User: An asparagine in a loop of the target, a bacterial VOC domain-containing protein, has several side chains of a 69-residue minibinder gathered around it.
The target is MENNWKFHHMAVVVRDMDKAVEYCQSLGIVQFQPEFMLDSSTFIDYKVHGKTPNTIDKTRMRFIQIGSFQVELIQPVEGEPICKEFLKNEGEGTHHIAFIVDDLEGETAELVEKGIPVIAKAKIQNGVSFAYFDTRKVGNVIIELMQPAK
The starting binder is SEEAEEELLEVMREAIKEFLEKIPNVEDSNIDDDSSPEEVYKFFNKYLVLYYPARGDFEVLNKVAELQQ

Structure prediction before any mutation:
């Protein structure tokens, strides 16, 4: 066994959250969690491509539960969140898959040692921390690692 | 309905109190029982909606989703 990453969600970037939600509902998807705004004003030590952003980045987000499978709909709305650059370059689609880890700092160090670039990272004031890794070399899918609040 | 909105607000206030017992030093931590419903909703959305799923805890969010219908 190579690692203990626990699957958390698959994220799909969309241009219009309301239309995406309506479409999902038409497919019979009914387990929506409340929408929230991921707002970089709540981030600590926020880096994007190794630099501290000069913008406040805001992304609309909504989790959907399909049995045991969790999907996150994401829509960039302000600033330069990383899903905005993906949307410009790749269009709508699967942006990342996310896993929970016990030690985000240690896992990040291991991936960086393997030459995997860090796209973005932060701690959030609510105790959650996250990092996005450029694993798009195979399958064009970003990996996110998250550490829950203690 | 007014009853559902009052229950929703109470669920959020209780969740915020429990959250602040664990994470007391967030920027907006002066929120209390005298805070407006709008301030409560903003705090909950800002800090708690991601906090719970990241822990694998869906009880509060499922209740909120039910009451918002």
């Amino acid at each position: 066994m190579e690692n203990n990453w626990k699957f958390h969600h698959m994220a799909v970037v969309v241009r219009d959250m309301d239309k995406a939600v309506e479409y999902c509902q038409s497919l019979g998807i009914v387990q929506f969690q409340p929408e929230f705004m991921l707002d970089s004003s709540t981030f600590i030590d926020y880096k994007v491509h190794g630099k501290t952003p000069n913008t406040i980045d805001k992304t609309r987000m909504r989790f959907i539960q399909i049995g045991s499978f969790q999907v996150e709909l994401i829509q960039p709305v302000e600033g330069e969140p990383i899903c905005k650059e993906f949307l410009k370059n790749e269009g709508e689609g699967t942006h990342h898959i996310a896993f929970i880890v016990d030690d985000l700092e240690g896992e990040t160090a291991e991936l960086v040692e393997k030459g995997i670039p860090v796209i973005a990272k932060a701690k959030i004031q609510n105790g959650v921390s996250f990092a996005y890794f450029d694993t798009r070399k195979v399958g064009n899918v970003i990996i996110e690692l998250m550490q829950p609040a203690k | 309905s007014e009853e559902a909105e009052e229950e929703l607000l109470e669920v959020m206030r209780e969740a915020i109190k429990e959250f602040l017992e664990k994470i007391p030093n967030v920027e907006d931590s002066n929120i209390d029982d005298d805070s407006s419903p709008e301030e409560v909703y903003k705090f909950f959305n800002k800090y708690l909606v991601l906090y719970y799923p990241a822990r694998g805890d869906f009880e509060v969010l499922n209740k909120v989703a039910e009451l918002q219908q």
How do the two meet?

Model: That residue is the target's Asn126. The binder's first helix and the loop after it approach Asn126 and Gln125, its second helix reaches strand residues such as Phe36 and Phe63, and its third lies by Gln33 and Pro34. Every structure and outcome here is computed, not measured.

User: The binder's Glu27 makes a backbone hydrogen bond to the target's Gln125. Does E27F favour complex formation?

Model: It is predicted to disfavour it. No reliable pose emerges, and a backbone contact alone doesn't explain why.

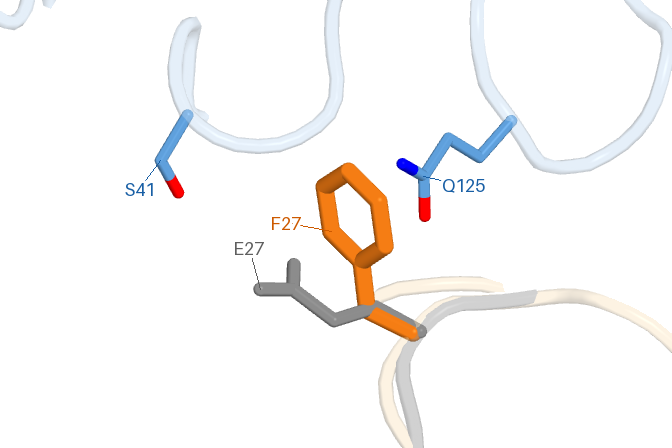
E27F near the target's Ser41 and Gln125, with the old side chain gray, the new one orange and target residues blue. Each close-up shows one of several predicted models, with close polar atoms joined by dashes; the text follows the consensus of the predictions, so the two can differ.

User: The binder's Ile23 rests on Asn126, Asn45 grazes Glu35 and Phe36, and Leu50 lies against Phe36. Is I23V/N45L/L50A stronger or weaker?

Model: Weaker, as modelled, with an uncertain placement. Shortening two hydrophobic side chains may cost packing, but no single mutation can be blamed.

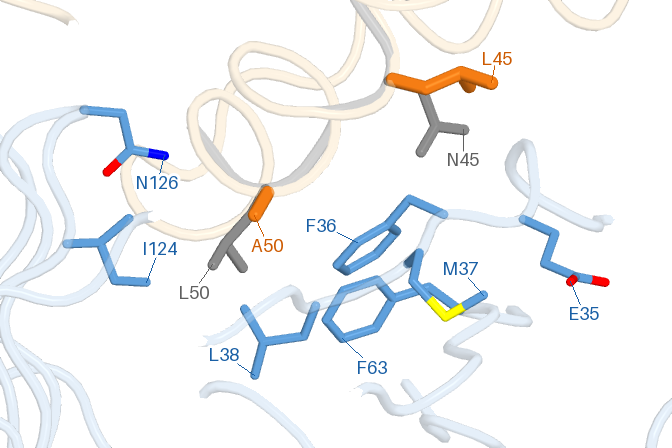
L50A and N45L near the target's Glu35, Phe36 and Met37.

User: Does F19N compromise recognition? The binder's Phe19 leans on Asn126.

Model: Yes, in the prediction, which settles on no clear pose. A small amide probably cannot replace the ring's broad surface.

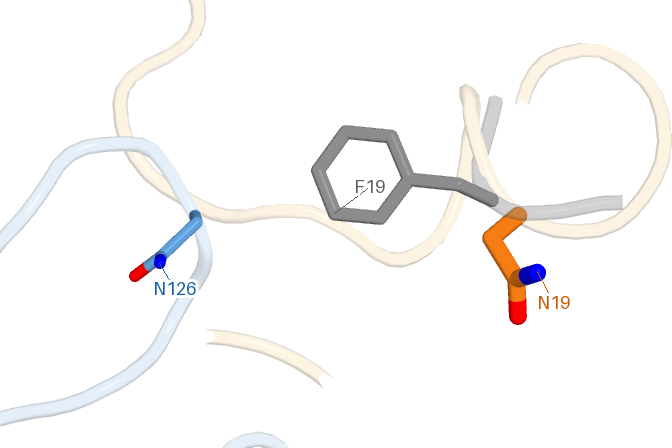
F19N, overlaid on the earlier pose, by the target's Asn126.

User: Besides Phe19 on Asn126, the binder has Lys46 on Thr42 and Val49 on Phe36. Does binding survive F19Y/K46R/V49I intact?

Model: No, it is expected to weaken, and the pose is doubtful. Each mutation is conservative but adds bulk, so crowding is possible.

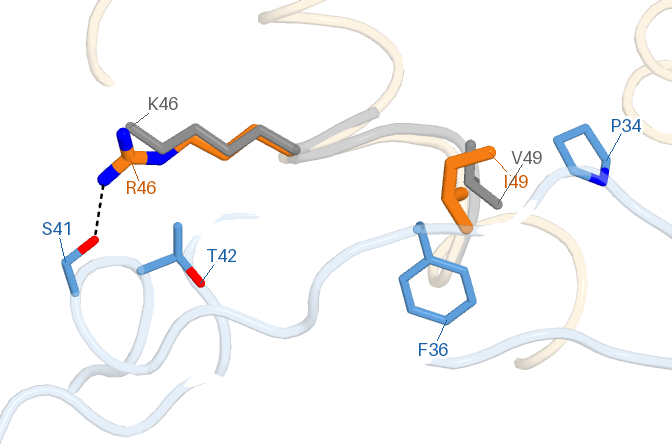
V49I and K46R near the target's Phe36 and Thr42.

User: Does it bind better with F19G, removing that ring from Asn126?

Model: No, predicted binding is worse, with no dependable pose. Glycine offers no side chain and may loosen the helix. The starting design remains the template, the one each candidate is built on and compared with.

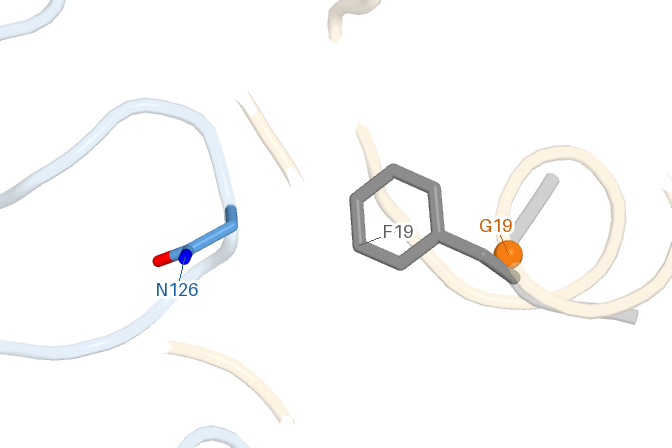
F19G by the target's Asn126.

User: The binder's Pro53 touches Phe63 and bonds to His8 through its backbone. Does P53M favour the complex?

Model: It is predicted to favour it greatly, and becomes the template. Met53 keeps both contacts and also packs against His8 and Gln33, while the binder's Tyr51 gains contact with Asn126. A long, flexible side chain probably fills space proline cannot, and may suit the helix better.

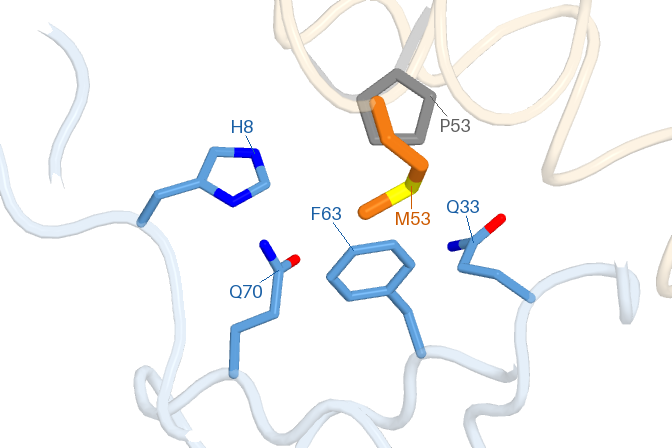
P53M among the target's His8, Gln33, Phe63 and Gln70.

User: In this template, Asn45 touches Phe36 and hydrogen-bonds to the backbone of Glu35 and Met37. Is N45S stronger or weaker?

Model: Neither; predicted binding is about equal, so the template stays. Serine keeps the Phe36 contact and the Met37 bond, suggesting the Glu35 bond is dispensable.

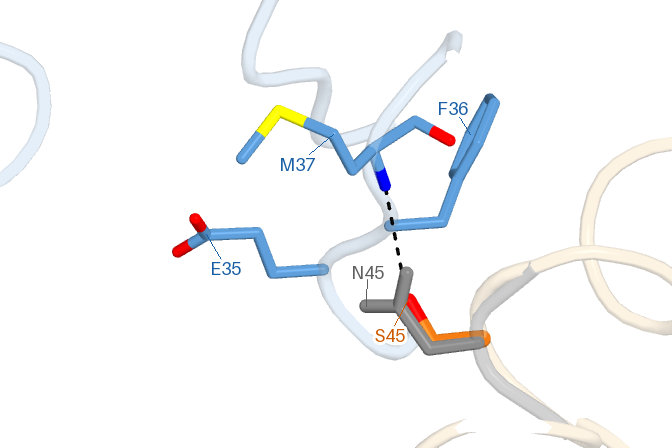
N45S beside the target's Glu35, Phe36 and Met37.

User: The binder's Lys42 has no lasting target contact. Does K42N compromise recognition?

Model: No, modelled recognition improves, and the mutation is carried forward. Asn42 makes no steady contact either, so the contacts don't explain the gain.

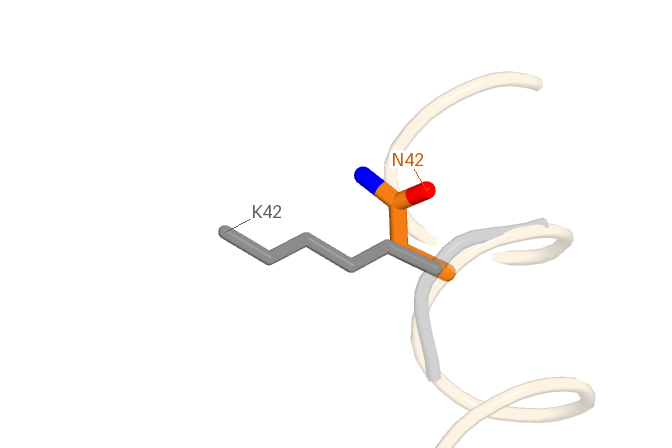
K42N, with no target residue close enough to draw.

User: Does binding survive I23Y/N45M/M53T? Ile23 touches Asn126, Asn45 holds Glu35 through Met37, and Met53 meets His8, Gln33 and Phe63.

Model: It is predicted to weaken. Tyr23 additionally reaches Gly127 and Ala149. Met45 touches only Pro34, and the binder's Leu61 leaves that proline. Thr53 bonds to Gln33 but no longer packs on His8. The losses may outweigh the gains, though the mutations can't be separated.

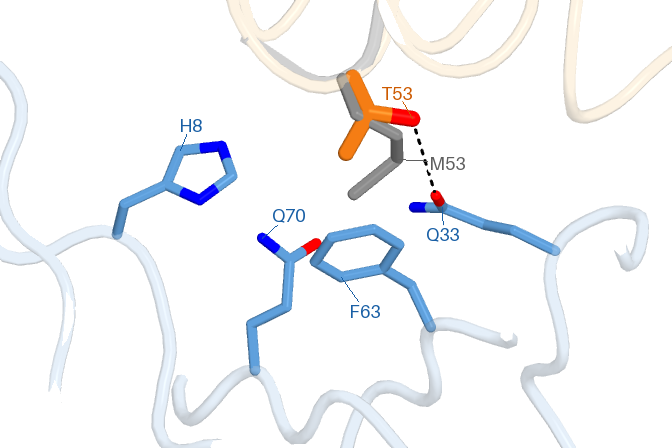
M53T among the target's His8, Gln33, Phe63 and Gln70.

User: Leu50 sits on the target's Phe36. Is binding better with L50W?

Model: No, it is computed to be worse. Trp50 reaches His8, Phe36, Phe63, Val128 and Met146, and the binder's Ala65 meets Pro34, but its Tyr47 loses a hydrogen bond to Gln125. The bulky ring may shift the helix; more contact need not mean a better fit.

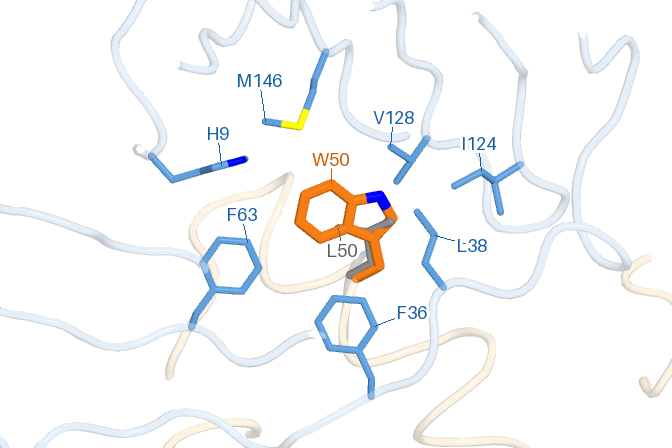
L50W near the target's Phe36, Phe63, Val128 and Met146.

User: The binder's Tyr47 packs against Thr42 and Asn126, bonds to Gln125, and makes a backbone bond to Asn126. Does Y47S favour the complex?

Model: The prediction strongly disfavours it. Only the backbone bond remains, and the binder's Val26 loses Gln125. Serine seems too small to bridge the target's helix and loop.

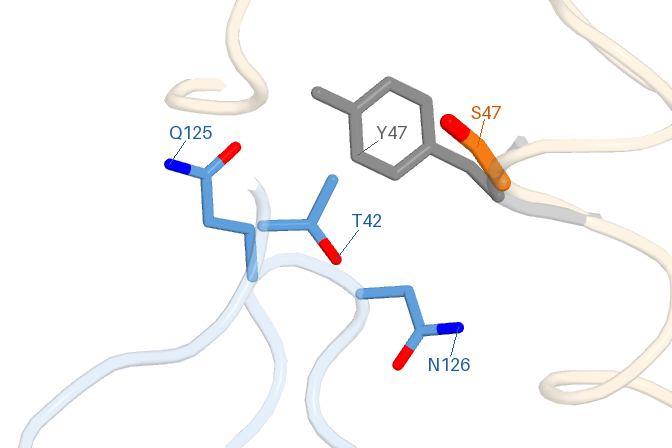
Y47S with the target's Thr42, Gln125 and Asn126.

User: The binder's Tyr51 lies against Asn126 and Ala149. Is Y51R stronger or weaker?

Model: Much weaker, by prediction. Arg51 still touches Asn126 and bonds to its backbone and that of Lys150, which the binder's Arg55 also reaches, but the Ala149 packing goes. Exposed hydrogen bonds, competing with water, probably cannot replace a flat ring.

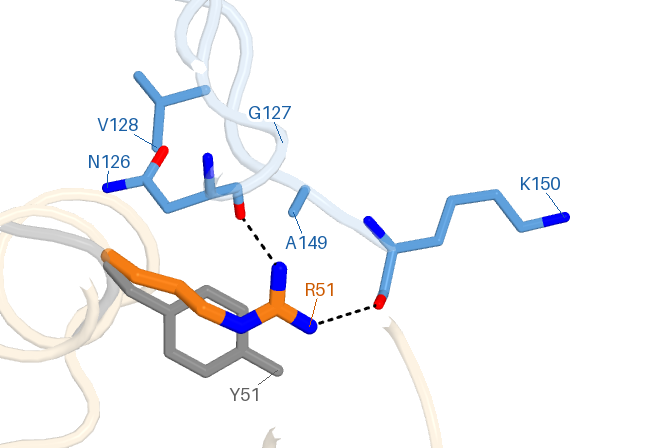
Y51R near the target's Asn126, Ala149 and Lys150.

User: Val26 touches Gln125, while Val49 and Leu50 share Phe36. Does V26S/V49W/L50Q compromise recognition?

Model: Yes, severely in the model, and no trustworthy pose results. Putting bulk and polarity against Phe36 could spoil a hydrophobic patch, though Ser26 may contribute too.

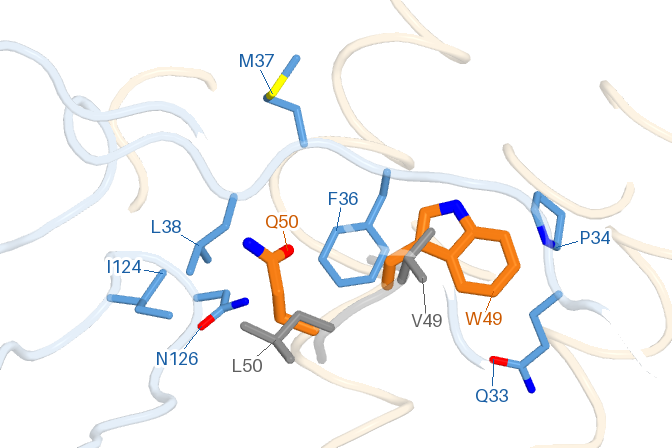
L50Q and V49W near the target's Pro34, Phe36 and Leu38.

User: Lys22 has no steady contact, Asn45 holds Glu35 through Met37, and Phe58 just brushes Gln33 and Gln70. Does binding survive K22E/N45S/F58Y?

Model: Yes, and it is predicted to improve, making this the template. Tyr58 hydrogen-bonds to Gln70, Ser45 keeps Phe36 and Met37, and Glu22 has no steady partner. The binder's Tyr47 and Arg55 lose their bonds to Gln125 and Ala149. N45S was neutral alone, so Tyr58's hydroxyl or the charge reversal may help, but neither is isolated.

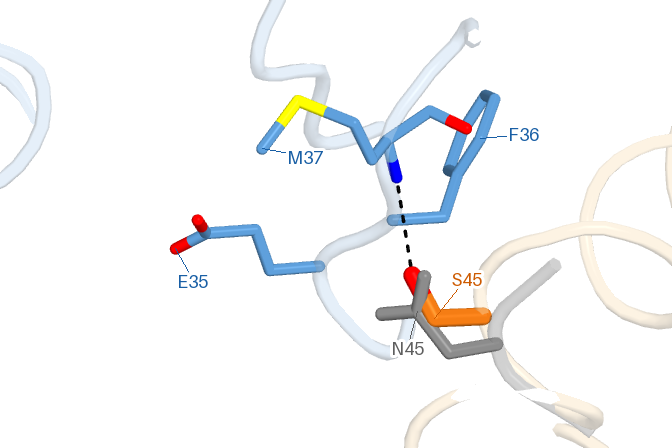
N45S by the target's Glu35, Phe36 and Met37.

User: Tyr47 still packs against Thr42 and Asn126, with its backbone bond to the latter. Is binding better with Y47Q?

Model: No, it is expected to be far worse, with no convincing pose. Glutamine can hydrogen-bond but, like serine, lacks the ring, which is probably what matters.

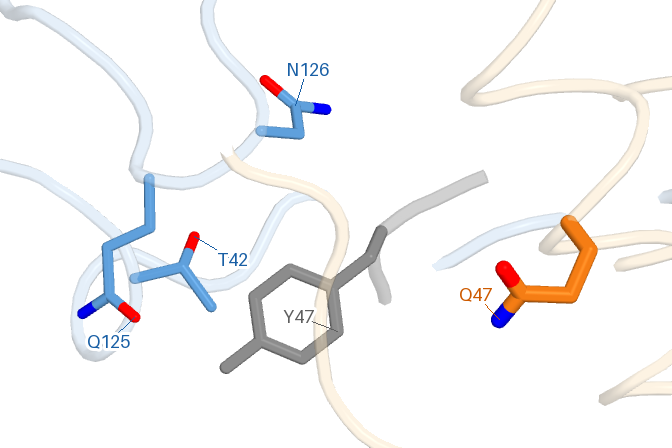
Y47Q, overlaid on the earlier pose, by the target's Thr42, Gln125 and Asn126.

User: Tyr47 spans Thr42 and Asn126, Tyr51 spans Asn126 and Ala149, and Ala65 touches Pro34. Does Y47F/Y51I/A65I favour the complex?

Model: It is predicted to disfavour it heavily, leaving the pose unresolved. Losing the ring at 51 would fit the arginine result, but the missing hydroxyl at 47 or added bulk at 65 could also matter.

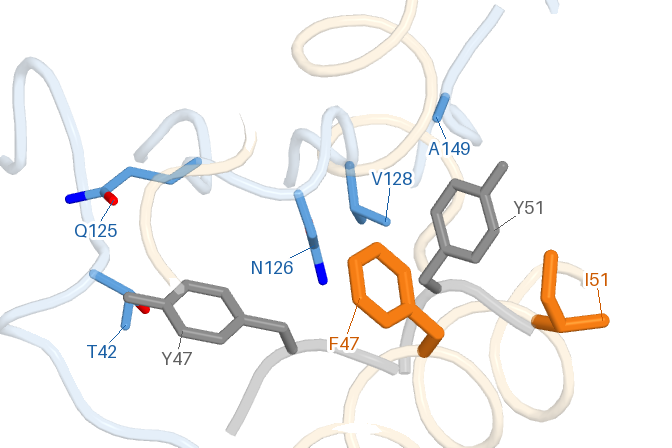
Y51I and Y47F, overlaid on the earlier pose, near the target's Thr42, Asn126 and Ala149.

User: Which design comes out best?

Model: The one carrying K22E/K42N/N45S/P53M/F58Y, with a confidently modelled interface and far better predicted binding than the start.
Its sequence is SEEAEEELLEVMREAIKEFLEEIPNVEDSNIDDDSSPEEVYNFFSKYLVLYYMARGDYEVLNKVAELQQ

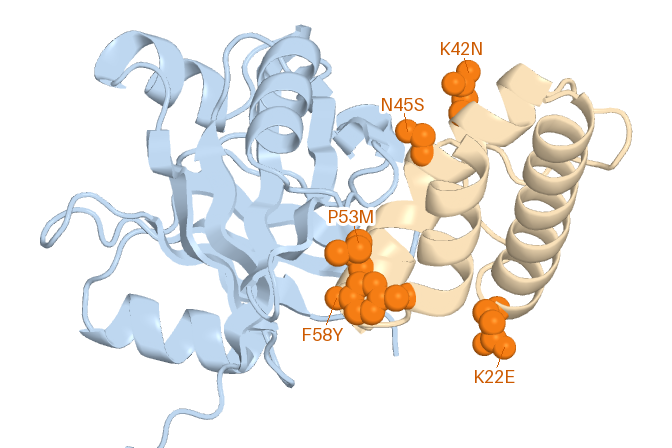
The whole final complex, target pale blue and binder pale orange, with mutated side chains as orange spheres.

User: What does this target want from a binder?

Model: The predictions favor aromatic rings around the target's Asn126, supplied by the binder's Phe19, Tyr47 and Tyr51, with Glu27 kept near Gln125. They favor methionine at 53 against His8, Gln33 and Phe63, and moderately sized hydrophobic residues at 49 and 50 over Phe36. Asparagine or serine at 45 can bond to Met37's backbone. Tyr58 by Gln70 belongs to the best design, though its own contribution is unknown, and Asn42 helps for reasons the contacts don't show. The predictions argue against tryptophan at 50, and against trading the rings around Asn126 for small or polar side chains, even ones that add hydrogen bonds.